Scientist: What surface does this antibody Fv cover on its target, the molybdopterin synthase sulfur carrier subunit?

The target sequence is: MIKVLFFAQTRELVGVDELQLDGEFDTVEAVRCHLVAQEGKWDLALEEGKLLAAVNQSIVPLEHPIQSGDEVAFFPPVTGG

The starting antibody is: VH: QVQLQESGPGLVKPSETLSLTCTVSGFSIDDHIWHWVRQAPGKGLEWLGVIYPFGRTTYNTPFTSRLTISVDTSKNQFSLKLSSVTAADTAVYYCARDEEIAMAHWGQGTLVTVSS VL: EIVLTQSPDFQSVTPKEKVTITCRASQSVNTLLHWYQQKPDQSPKLLIKHASTLQSGIPSRFSGSGSGTDFTLTINSLEAEDAATYYCQQDLGKWDTFGQGTKLEIK

Modelled complex:
């Protein structure tokens, strides 16, 4: 079971600040693909080239492994301003 | 305060195009998610479609070939066009603003009758 | 497409009673289920978002619960002004969908 968090514009586009996912996911990318498969707002908000991820509050690449009980966060890159 | 107001012809002939506009006041239309929903007399709510920031649209399956939703930022408006209408398209049409996952702001609705 | 089925379709209720309306989804919508109230000749009004979050200005007699496929709207002590049609709605999937509605009338 994985808790997924959304921040900033990613949160605004998907319209929720957290989800619980019951499946088994090997990596952050597996979580992203699972959500993107819903299409609509999900593939808009979670577009690969415009997304950062964190596991348990540490920024990681999408290939980073995850395990049951982890928190995975998605958010856009910080820009100046 | 966000306010939404639908406008357009109340009567449309069969086979023609239904065209409605939602005027948004008190808020910029940019960077927000906008829906169209309709309700036939005595029936339930039917979701028609949505427009996301940057122009991405999603339409309910029965309407994919007939429905267009668009935004005019210079007029702070978004619009609905539904082509090839029939009597089954007679309904009250609502525009709505999605605010963090749900349609929190709705227009008053406008009745459109499809009749010869 | 995710189908939402409400129960009951119609209920005649006595003031001050507890009223329960259910919404069942054809597949999991997680917590992305919302409840609306619509009175005659009015626009729908959002009552509850995310299954259980009560919207500002909505009386505390309204509450929501559930996740996955089974959801409930509860009115703890019905008032006459609560006579309306209630709709559930999901936005997890590509297409939003509404339940068919539940009409409450006062006996």
């Amino acid at each position: 079971m994985i808790k997924v968090l959304f921040f900033a514009q990613t949160r605004e586009l998907v319209g929720v600040d957290e989800l619980q996912l019951d499946g088994e996911f090997d990596t952050v990318e597996a979580v992203r693909c699972h959500l993107v498969a819903q299409e609509g707002k999900w593939d808009l908000a979670l577009e690969e080239g415009k997304l950062l991820a964190a596991v348990n509050q540490s920024i990681v690449p999408l290939e980073h492994p995850i395990q049951s009980g982890d928190e995975v966060a998605f958010f856009p890159p910080v820009t100046g301003g | 305060q966000v306010q939404l107001q639908e406008s357009g012809p109340g009567l449309v002939k069969p086979s023609e195009t239904l065209s409605l506009t939602c005027t948004v006041s008190g808020f910029s239309i940019d960077d927000h998610i906008w829906h169209w929903v309709r309700q036939a007399p005595g029936k339930g709510l039917e979701w028609l479609g949505v427009i996301y920031p940057f122009g991405r649209t999603t339409y309910n399956t029965p309407f994919t070939s007939r429905l267009t939703i668009s935004v005019d930022t210079s007029k702070n408006q978004f619009s609905l066009k539904l082509s090839s209408v029939t009597a089954a398209d007679t309904a009250v049409y609502y525009c709505a603003r999605d605010e963090e996952i749900a349609m929190a702001h709705w227009g008053q609705g406008t009745l459109v009758t499809v009749s010869s | 497409e995710i189908v939402l089925t409400q129960s009951p379709d119609f209920q005649s209720v006595t003031p001050k009673e507890k009223v329960t309306i259910t919404c069942r989804a054809s597949q999991s919508v997680n917590t992305l289920l919302h409840w609306y109230q619509q009175k005659p000749d009015q626009s729908p009004k959002l009552l509850i978002k995310h299954a259980s979050t009560l919207q500002s200005g909505i009386p505390s007699r309204f509450s929501g619960s559930g996740s996955g496929t089974d959801f409930t709207l509860t009115i703890n002590s019905l008032e006459a002004e609560d006579a309306a049609t209630y709709y559930c709605q999901q936005d997890l999937g590509k297409w939003d969908t509404f339940g068919q509605g539940t009409k409450l009338e006062i006996k």

Colleague: It covers helices, a strand and adjoining loops, where the target's hydrophobic V16, L19 and W42 lie among charged residues such as E39, K41 and D43. All structures and binding effects here are computed and would need confirming by experiment. Numbering runs sequentially along each chain, and residues without a chain label are the target's.

Scientist: For binding, is heavy-chain I101L an improvement or a regression?

Colleague: A predicted regression. The CDR-H3 isoleucine rests against G15 and V16. With leucine there is no reliable bound structure, so contacts cannot explain the loss. The starting design remains the parent sequence, on which the next step builds.

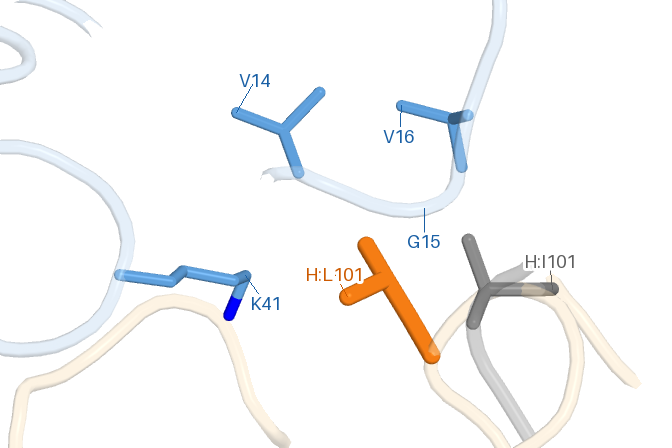
Heavy-chain I101L near V14, G15, V16 and K41, with the old side chain gray, the new one orange and target residues blue. These views use one predicted model apiece and draw its polar contacts as dashes; the text follows the consensus of the predictions, so the two can differ.

Scientist: Could light-chain L92W weaken the interaction?

Colleague: Unlikely; it is predicted to strengthen it greatly. In CDR-L3, leucine packs against W42 and hydrogen-bonds to it through the backbone. Tryptophan keeps both interactions, reaches L19, L35 and Q38, and hydrogen-bonds to Q38. Its broad ring probably fills a hydrophobic hollow, outweighing the lost contact between heavy-chain Y52 and G40. This mutation joins the parent sequence.

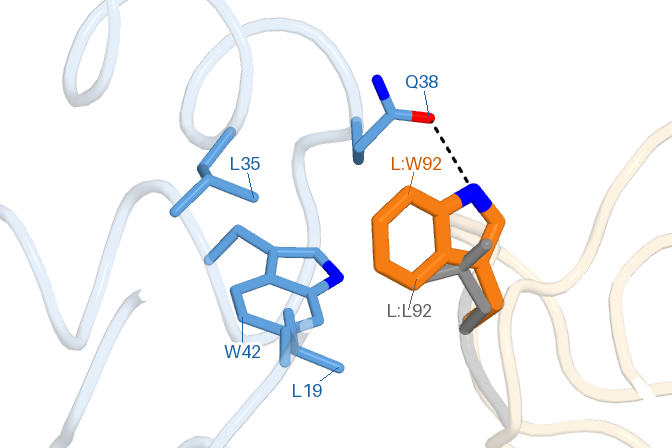
Light-chain L92W with target L19, L35, Q38 and W42.

Scientist: Tighter or looser after heavy-chain R56Y/T58D/E100K with light-chain H50G?

Colleague: Much looser, as modelled. Heavy-chain Y56 still touches L44 but lacks arginine's salt bridge to D43 and hydrogen bond to the G40 backbone. Heavy-chain K100 loses a backbone bond to G15 and puts positive charge beside R11, formerly a salt-bridge partner. Light-chain G50 gives up V16, while heavy-chain position 58 stays peripheral. Several of these losses may contribute.

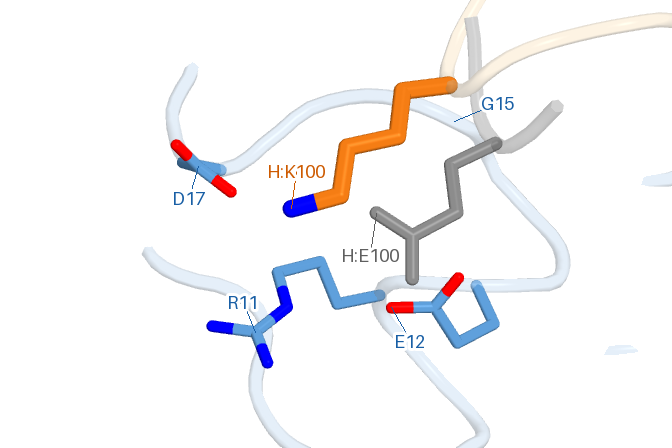
Heavy-chain E100K with target R11, E12, G15 and D17.

Scientist: Is heavy-chain Y52F/R56Q/I101L with light-chain H50L an upgrade?

Colleague: No, a large predicted downgrade. Packing persists at every mutated site, but CDR-H2 loses polar contacts. Heavy-chain F52 has no hydroxyl to bond to the K41 backbone, and heavy-chain Q56 loses the links to G40 and D43. Packing alone seems a poor substitute here.

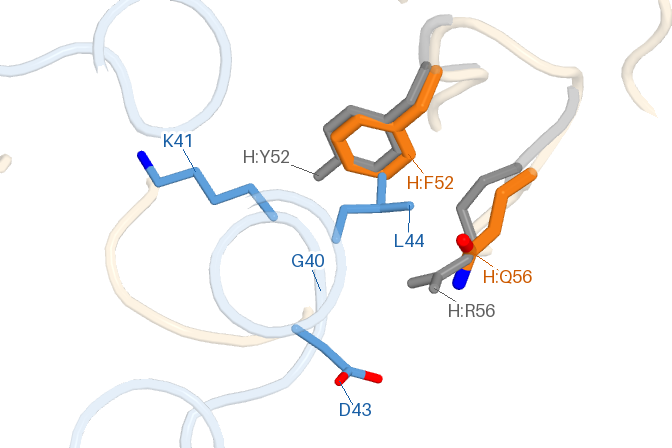
Heavy-chain Y52F/R56Q with target G40, K41, D43 and L44.

Scientist: Does heavy-chain P53K strengthen binding?

Colleague: No, computed binding gets weaker. This CDR-H2 position trades proline's packing against L13 for a salt bridge with E12. In this parent sequence, the charge pair may not repay the lost hydrophobic contact and loop rigidity.

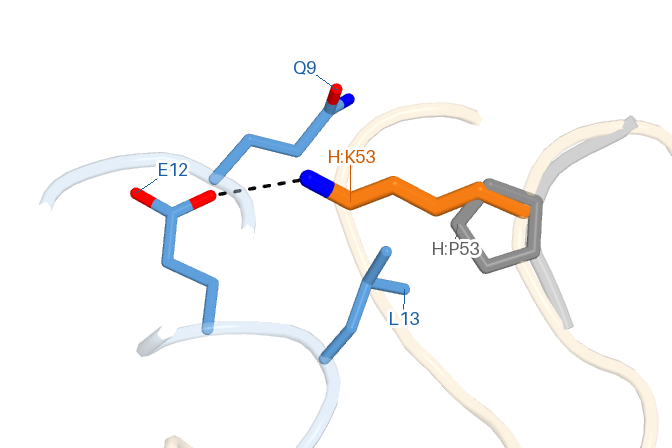
Heavy-chain P53K with target Q9, E12 and L13.

Scientist: Is heavy-chain P53K/E100Q/I101L with light-chain T31N an improvement or a regression?

Colleague: A predicted improvement, and all four mutations enter the parent sequence. Heavy-chain E100 pairs with R11 and bonds to the G15 backbone, but sits near the like-charged E12. Neutral glutamine instead lies against V16 and D17, hydrogen-bonding to D17's backbone and side chain. Heavy-chain L101 keeps G15 and V16 while adding K41 and W42, and heavy-chain K53 both packs and pairs with E12. In CDR-L1, light-chain N31 replaces a glancing touch on L19 with packing against Q20 and a hydrogen bond to its backbone.

Neighbors shift too. Heavy-chain F54 gains L13, light-chain S28 bonds to D22, and light-chain N30 exchanges its Q20 bond for packing against L21. Heavy-chain Y52 leaves L44, and light-chain L32 leaves V16. Since heavy-chain P53K and I101L each hurt alone, context appears to matter, and no single mutation can take the credit.

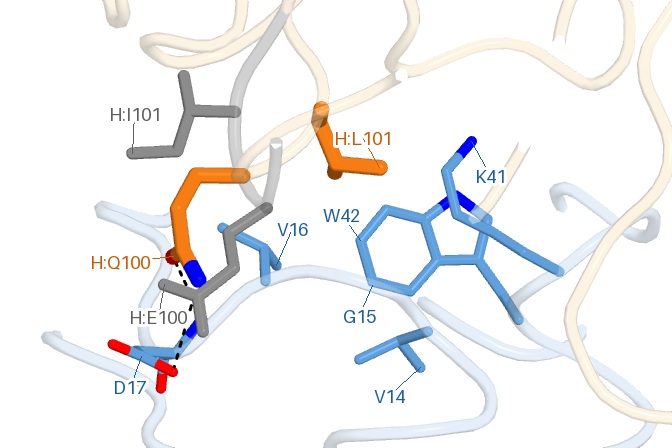
Heavy-chain E100Q/I101L with target V16, D17, K41 and W42, the old binder laid onto the new pose.

Scientist: Could light-chain N30E weaken the interaction?

Colleague: Unlikely; it is expected to stay similar. Glutamate preserves the L21 contact and the bond to the D22 backbone, and adds a hydrogen bond to H34. However, its charge sits near D22, which loses its bond to light-chain S28. These effects may cancel, and the parent sequence stays.

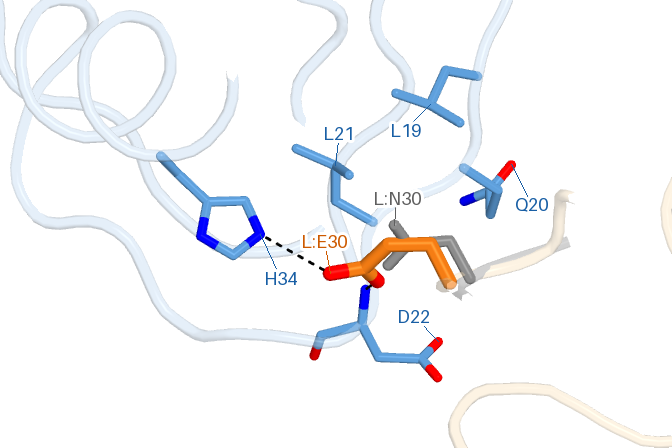
Light-chain N30E with target L21, D22 and H34.

Scientist: Tighter or looser after heavy-chain T58L with light-chain L32I/W92Q/K94Y?

Colleague: Far looser, by prediction. In the parent sequence, light-chain L32 touches L19 and W42, light-chain W92 fills the neighboring hollow, and light-chain K94 pairs with E39. Heavy-chain T58 has no lasting contact. That makes the light-chain mutations likelier causes, though the variant's placement is too uncertain to tell.

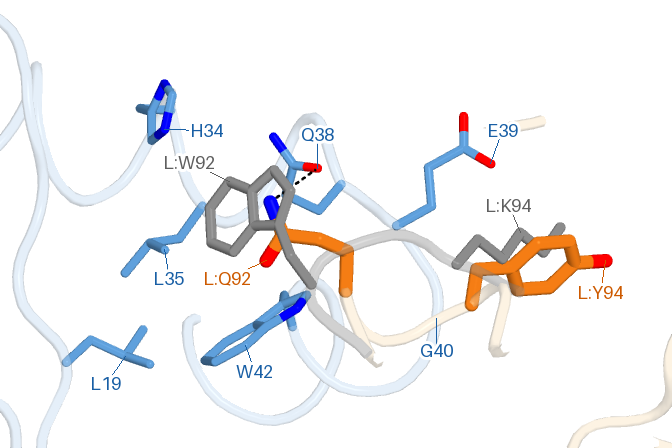
Light-chain W92Q/K94Y with target L35, Q38, E39 and W42.

Scientist: Is light-chain G93S an upgrade?

Colleague: More of a sidegrade, as computed. Glycine and serine both only graze K41, so this CDR-L3 position seems to tolerate a small side chain without gaining from it. Glycine stays.

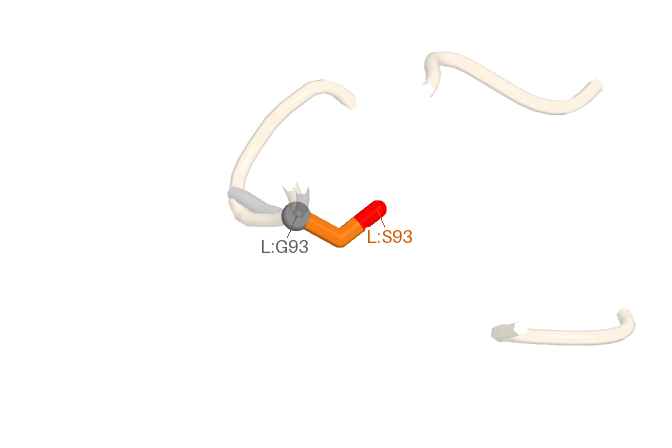
Light-chain G93S, with no target residue close enough to draw.

Scientist: Does heavy-chain R56N/L101S with light-chain S28H/W92Y strengthen binding?

Colleague: No, predicted binding weakens. Light-chain Y92 retains L35, Q38 and W42 and bonds to H34, but loses L19, L21 and the Q38 hydrogen bond. Heavy-chain S101 stays by G15 and V16 without reaching K41 or W42, and heavy-chain N56 loses G40 and D43. Light-chain H28 keeps the D22 bond. The smaller side chains probably give up more than gains elsewhere restore, including a salt bridge from light-chain D91 to K41.

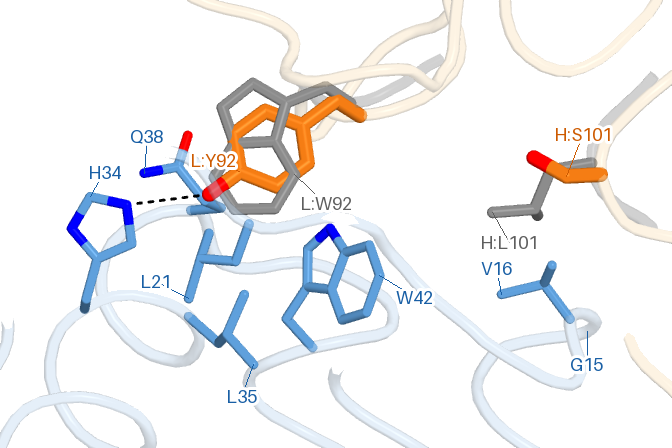
Light-chain W92Y and heavy-chain L101S with target G15, V16, H34, Q38 and W42.

Scientist: Is heavy-chain Q100N with light-chain N30R/D91Y/K94T an improvement or a regression?

Colleague: A large computed regression. This step shortens the heavy-chain residue that bonds to D17 and replaces light-chain partners of L21, D22, K41 and E39. Threonine cannot keep the E39 salt bridge, but without a dependable model of the complex, the cause remains open.

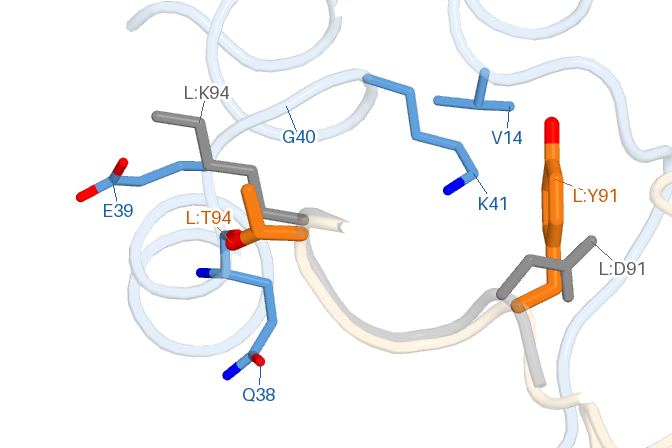
Light-chain D91Y/K94T with target Q38, E39, G40 and K41, the variant laid onto the earlier design's pose.

Scientist: Could light-chain W92N weaken the interaction?

Colleague: Yes, it is predicted to. Asparagine preserves the hydrogen bonds to Q38 and W42 but loses the ring's packing against L19, L21, H34, L35, Q38 and W42. Light-chain K94 gains contacts with Q38 and E39, apparently too little to compensate. As a lone mutation, this suggests that tryptophan's bulk matters beyond its hydrogen bonds.

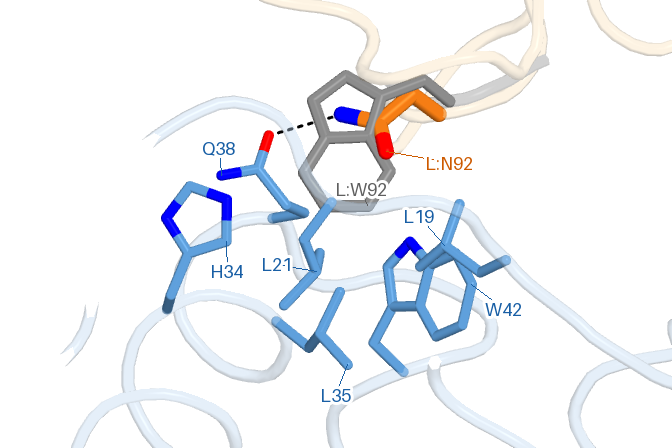
Light-chain W92N with target L19, L21, H34, L35, Q38 and W42.

Scientist: Tighter or looser after heavy-chain Q100T with light-chain N31L/L32W/W92L?

Colleague: Much looser, as modelled. The amides that bond to D17 and Q20 disappear, along with the ring of light-chain W92. A tryptophan at light-chain position 32, where leucine touches L19 and W42, does not rescue the combination. How this variant sits is unclear, so its new contacts are unknown.

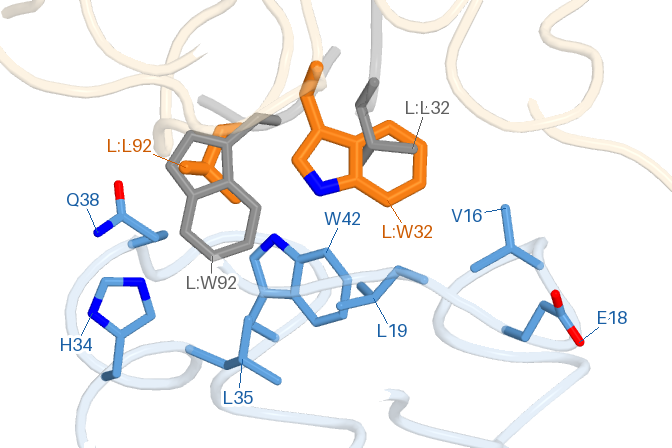
Light-chain L32W/W92L with target V16, L19, L35 and W42.

Scientist: Is heavy-chain T58S/D98E/Q100E with light-chain N30D an upgrade?

Colleague: No, a steep predicted downgrade. Heavy-chain E100 bonds to the G15 backbone but loses the D17 hydrogen bonds and brings negative charge near that aspartate. Light-chain D30 keeps its contacts while adding like charge near D22, something glutamate there gets away with. Heavy-chain E98 gains a K41 salt bridge, and heavy-chain S58 makes no stable contact. The mismatch at D17 is a plausible cause, though this step does not isolate it.

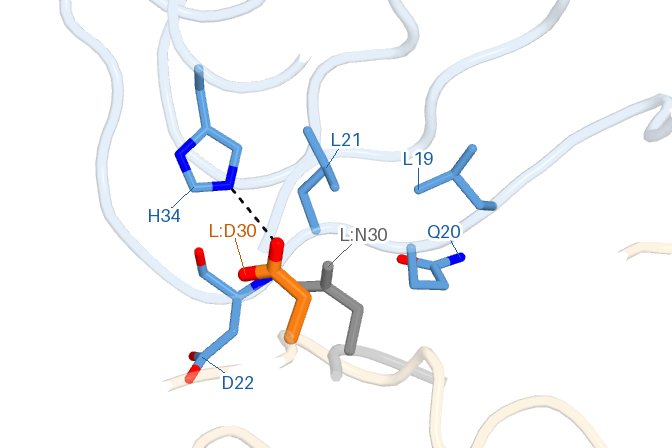
Light-chain N30D with target Q20, L21, D22 and H34.

Scientist: Does heavy-chain F54T/Q100Y with light-chain S28H/W92L strengthen binding?

Colleague: No, expected binding gets far weaker. This step removes the aromatic rings facing L13 and the hollow by W42, and changes the hydrogen-bond partners of D17 and D22. Lost packing may contribute, but there is no trustworthy bound structure to check.

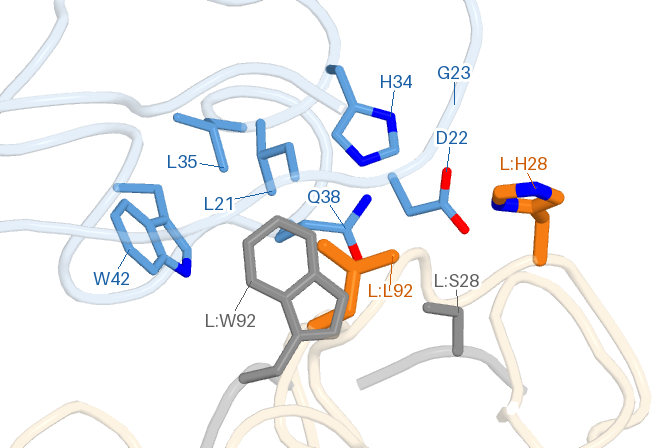
Light-chain S28H/W92L with target L21, D22, L35 and W42.

Scientist: Is heavy-chain D98L/L101Q with light-chain N31E/H50F an improvement or a regression?

Colleague: A major predicted regression. Heavy-chain Q101 holds G15 and V16 but loses K41 and W42, and light-chain E31 loses the Q20 backbone bond. Light-chain F50 makes fuller contact with V16, while heavy-chain L98 has no stable partner. CDR-H2 also sheds contacts with E12, L13 and G40, so the damage looks distributed.

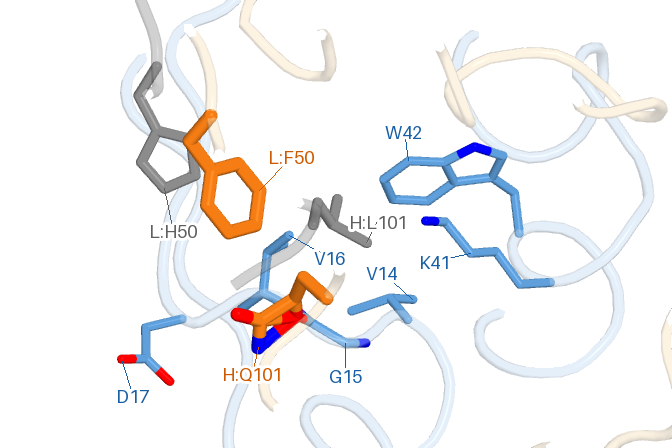
Heavy-chain L101Q and light-chain H50F with target G15, V16, K41 and W42.

Scientist: Could heavy-chain I33H weaken the interaction?

Colleague: Unlikely; computed binding stays similar. The CDR-H1 isoleucine only brushes E12 and G15, whereas histidine hydrogen-bonds to the V14 backbone. That bond may merely repay the cost of taking polar groups out of water. The mutation is not kept.

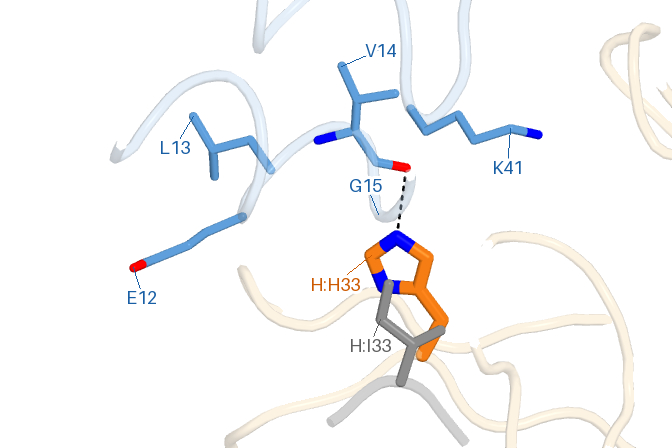
Heavy-chain I33H with target E12, V14 and G15.

Scientist: Which design comes out best overall?

Colleague: The one carrying heavy-chain P53K/E100Q/I101L and light-chain T31N/L92W. It is predicted to bind far better than the start, with a confidently modelled interface.

Its sequence is: VH: QVQLQESGPGLVKPSETLSLTCTVSGFSIDDHIWHWVRQAPGKGLEWLGVIYKFGRTTYNTPFTSRLTISVDTSKNQFSLKLSSVTAADTAVYYCARDEQLAMAHWGQGTLVTVSS VL: EIVLTQSPDFQSVTPKEKVTITCRASQSVNNLLHWYQQKPDQSPKLLIKHASTLQSGIPSRFSGSGSGTDFTLTINSLEAEDAATYYCQQDWGKWDTFGQGTKLEIK

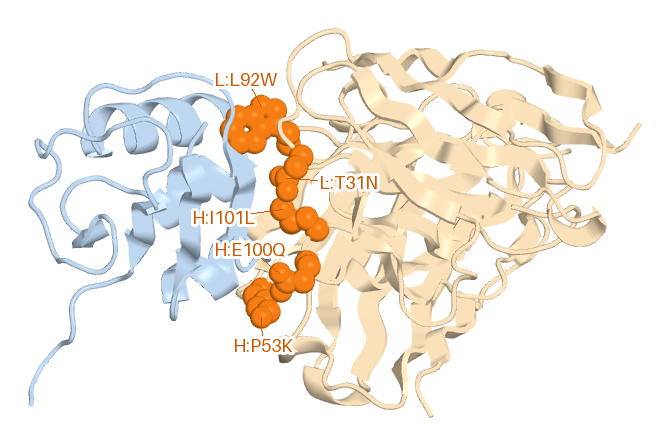
The final complex, with the target pale blue, the binder pale orange and side chains that differ from the start as orange spheres.

Scientist: So what does this target want from a binder?

Colleague: Most clearly, the predictions favor tryptophan at light-chain position 92, spanning L19, L21, H34, L35, Q38 and W42. On evidence from combined mutations, they also favor neutral amides at heavy-chain 100 and light-chain 31, bonding to D17 and Q20, and an aliphatic side chain at heavy-chain 101 over G15 and V16. Positive charges meet the target's acids: heavy-chain R56 with D43, light-chain K94 with E39, and heavy-chain K53 with E12. Heavy-chain K53 and L101 are favored only as part of their combination.

The predictions argue against shrinking light-chain W92 and, less directly, against replacing heavy-chain R56, making heavy-chain 101 polar or putting charge at heavy-chain 100. An extra hydrogen bond or salt bridge is not enough in itself, particularly when it costs hydrophobic packing.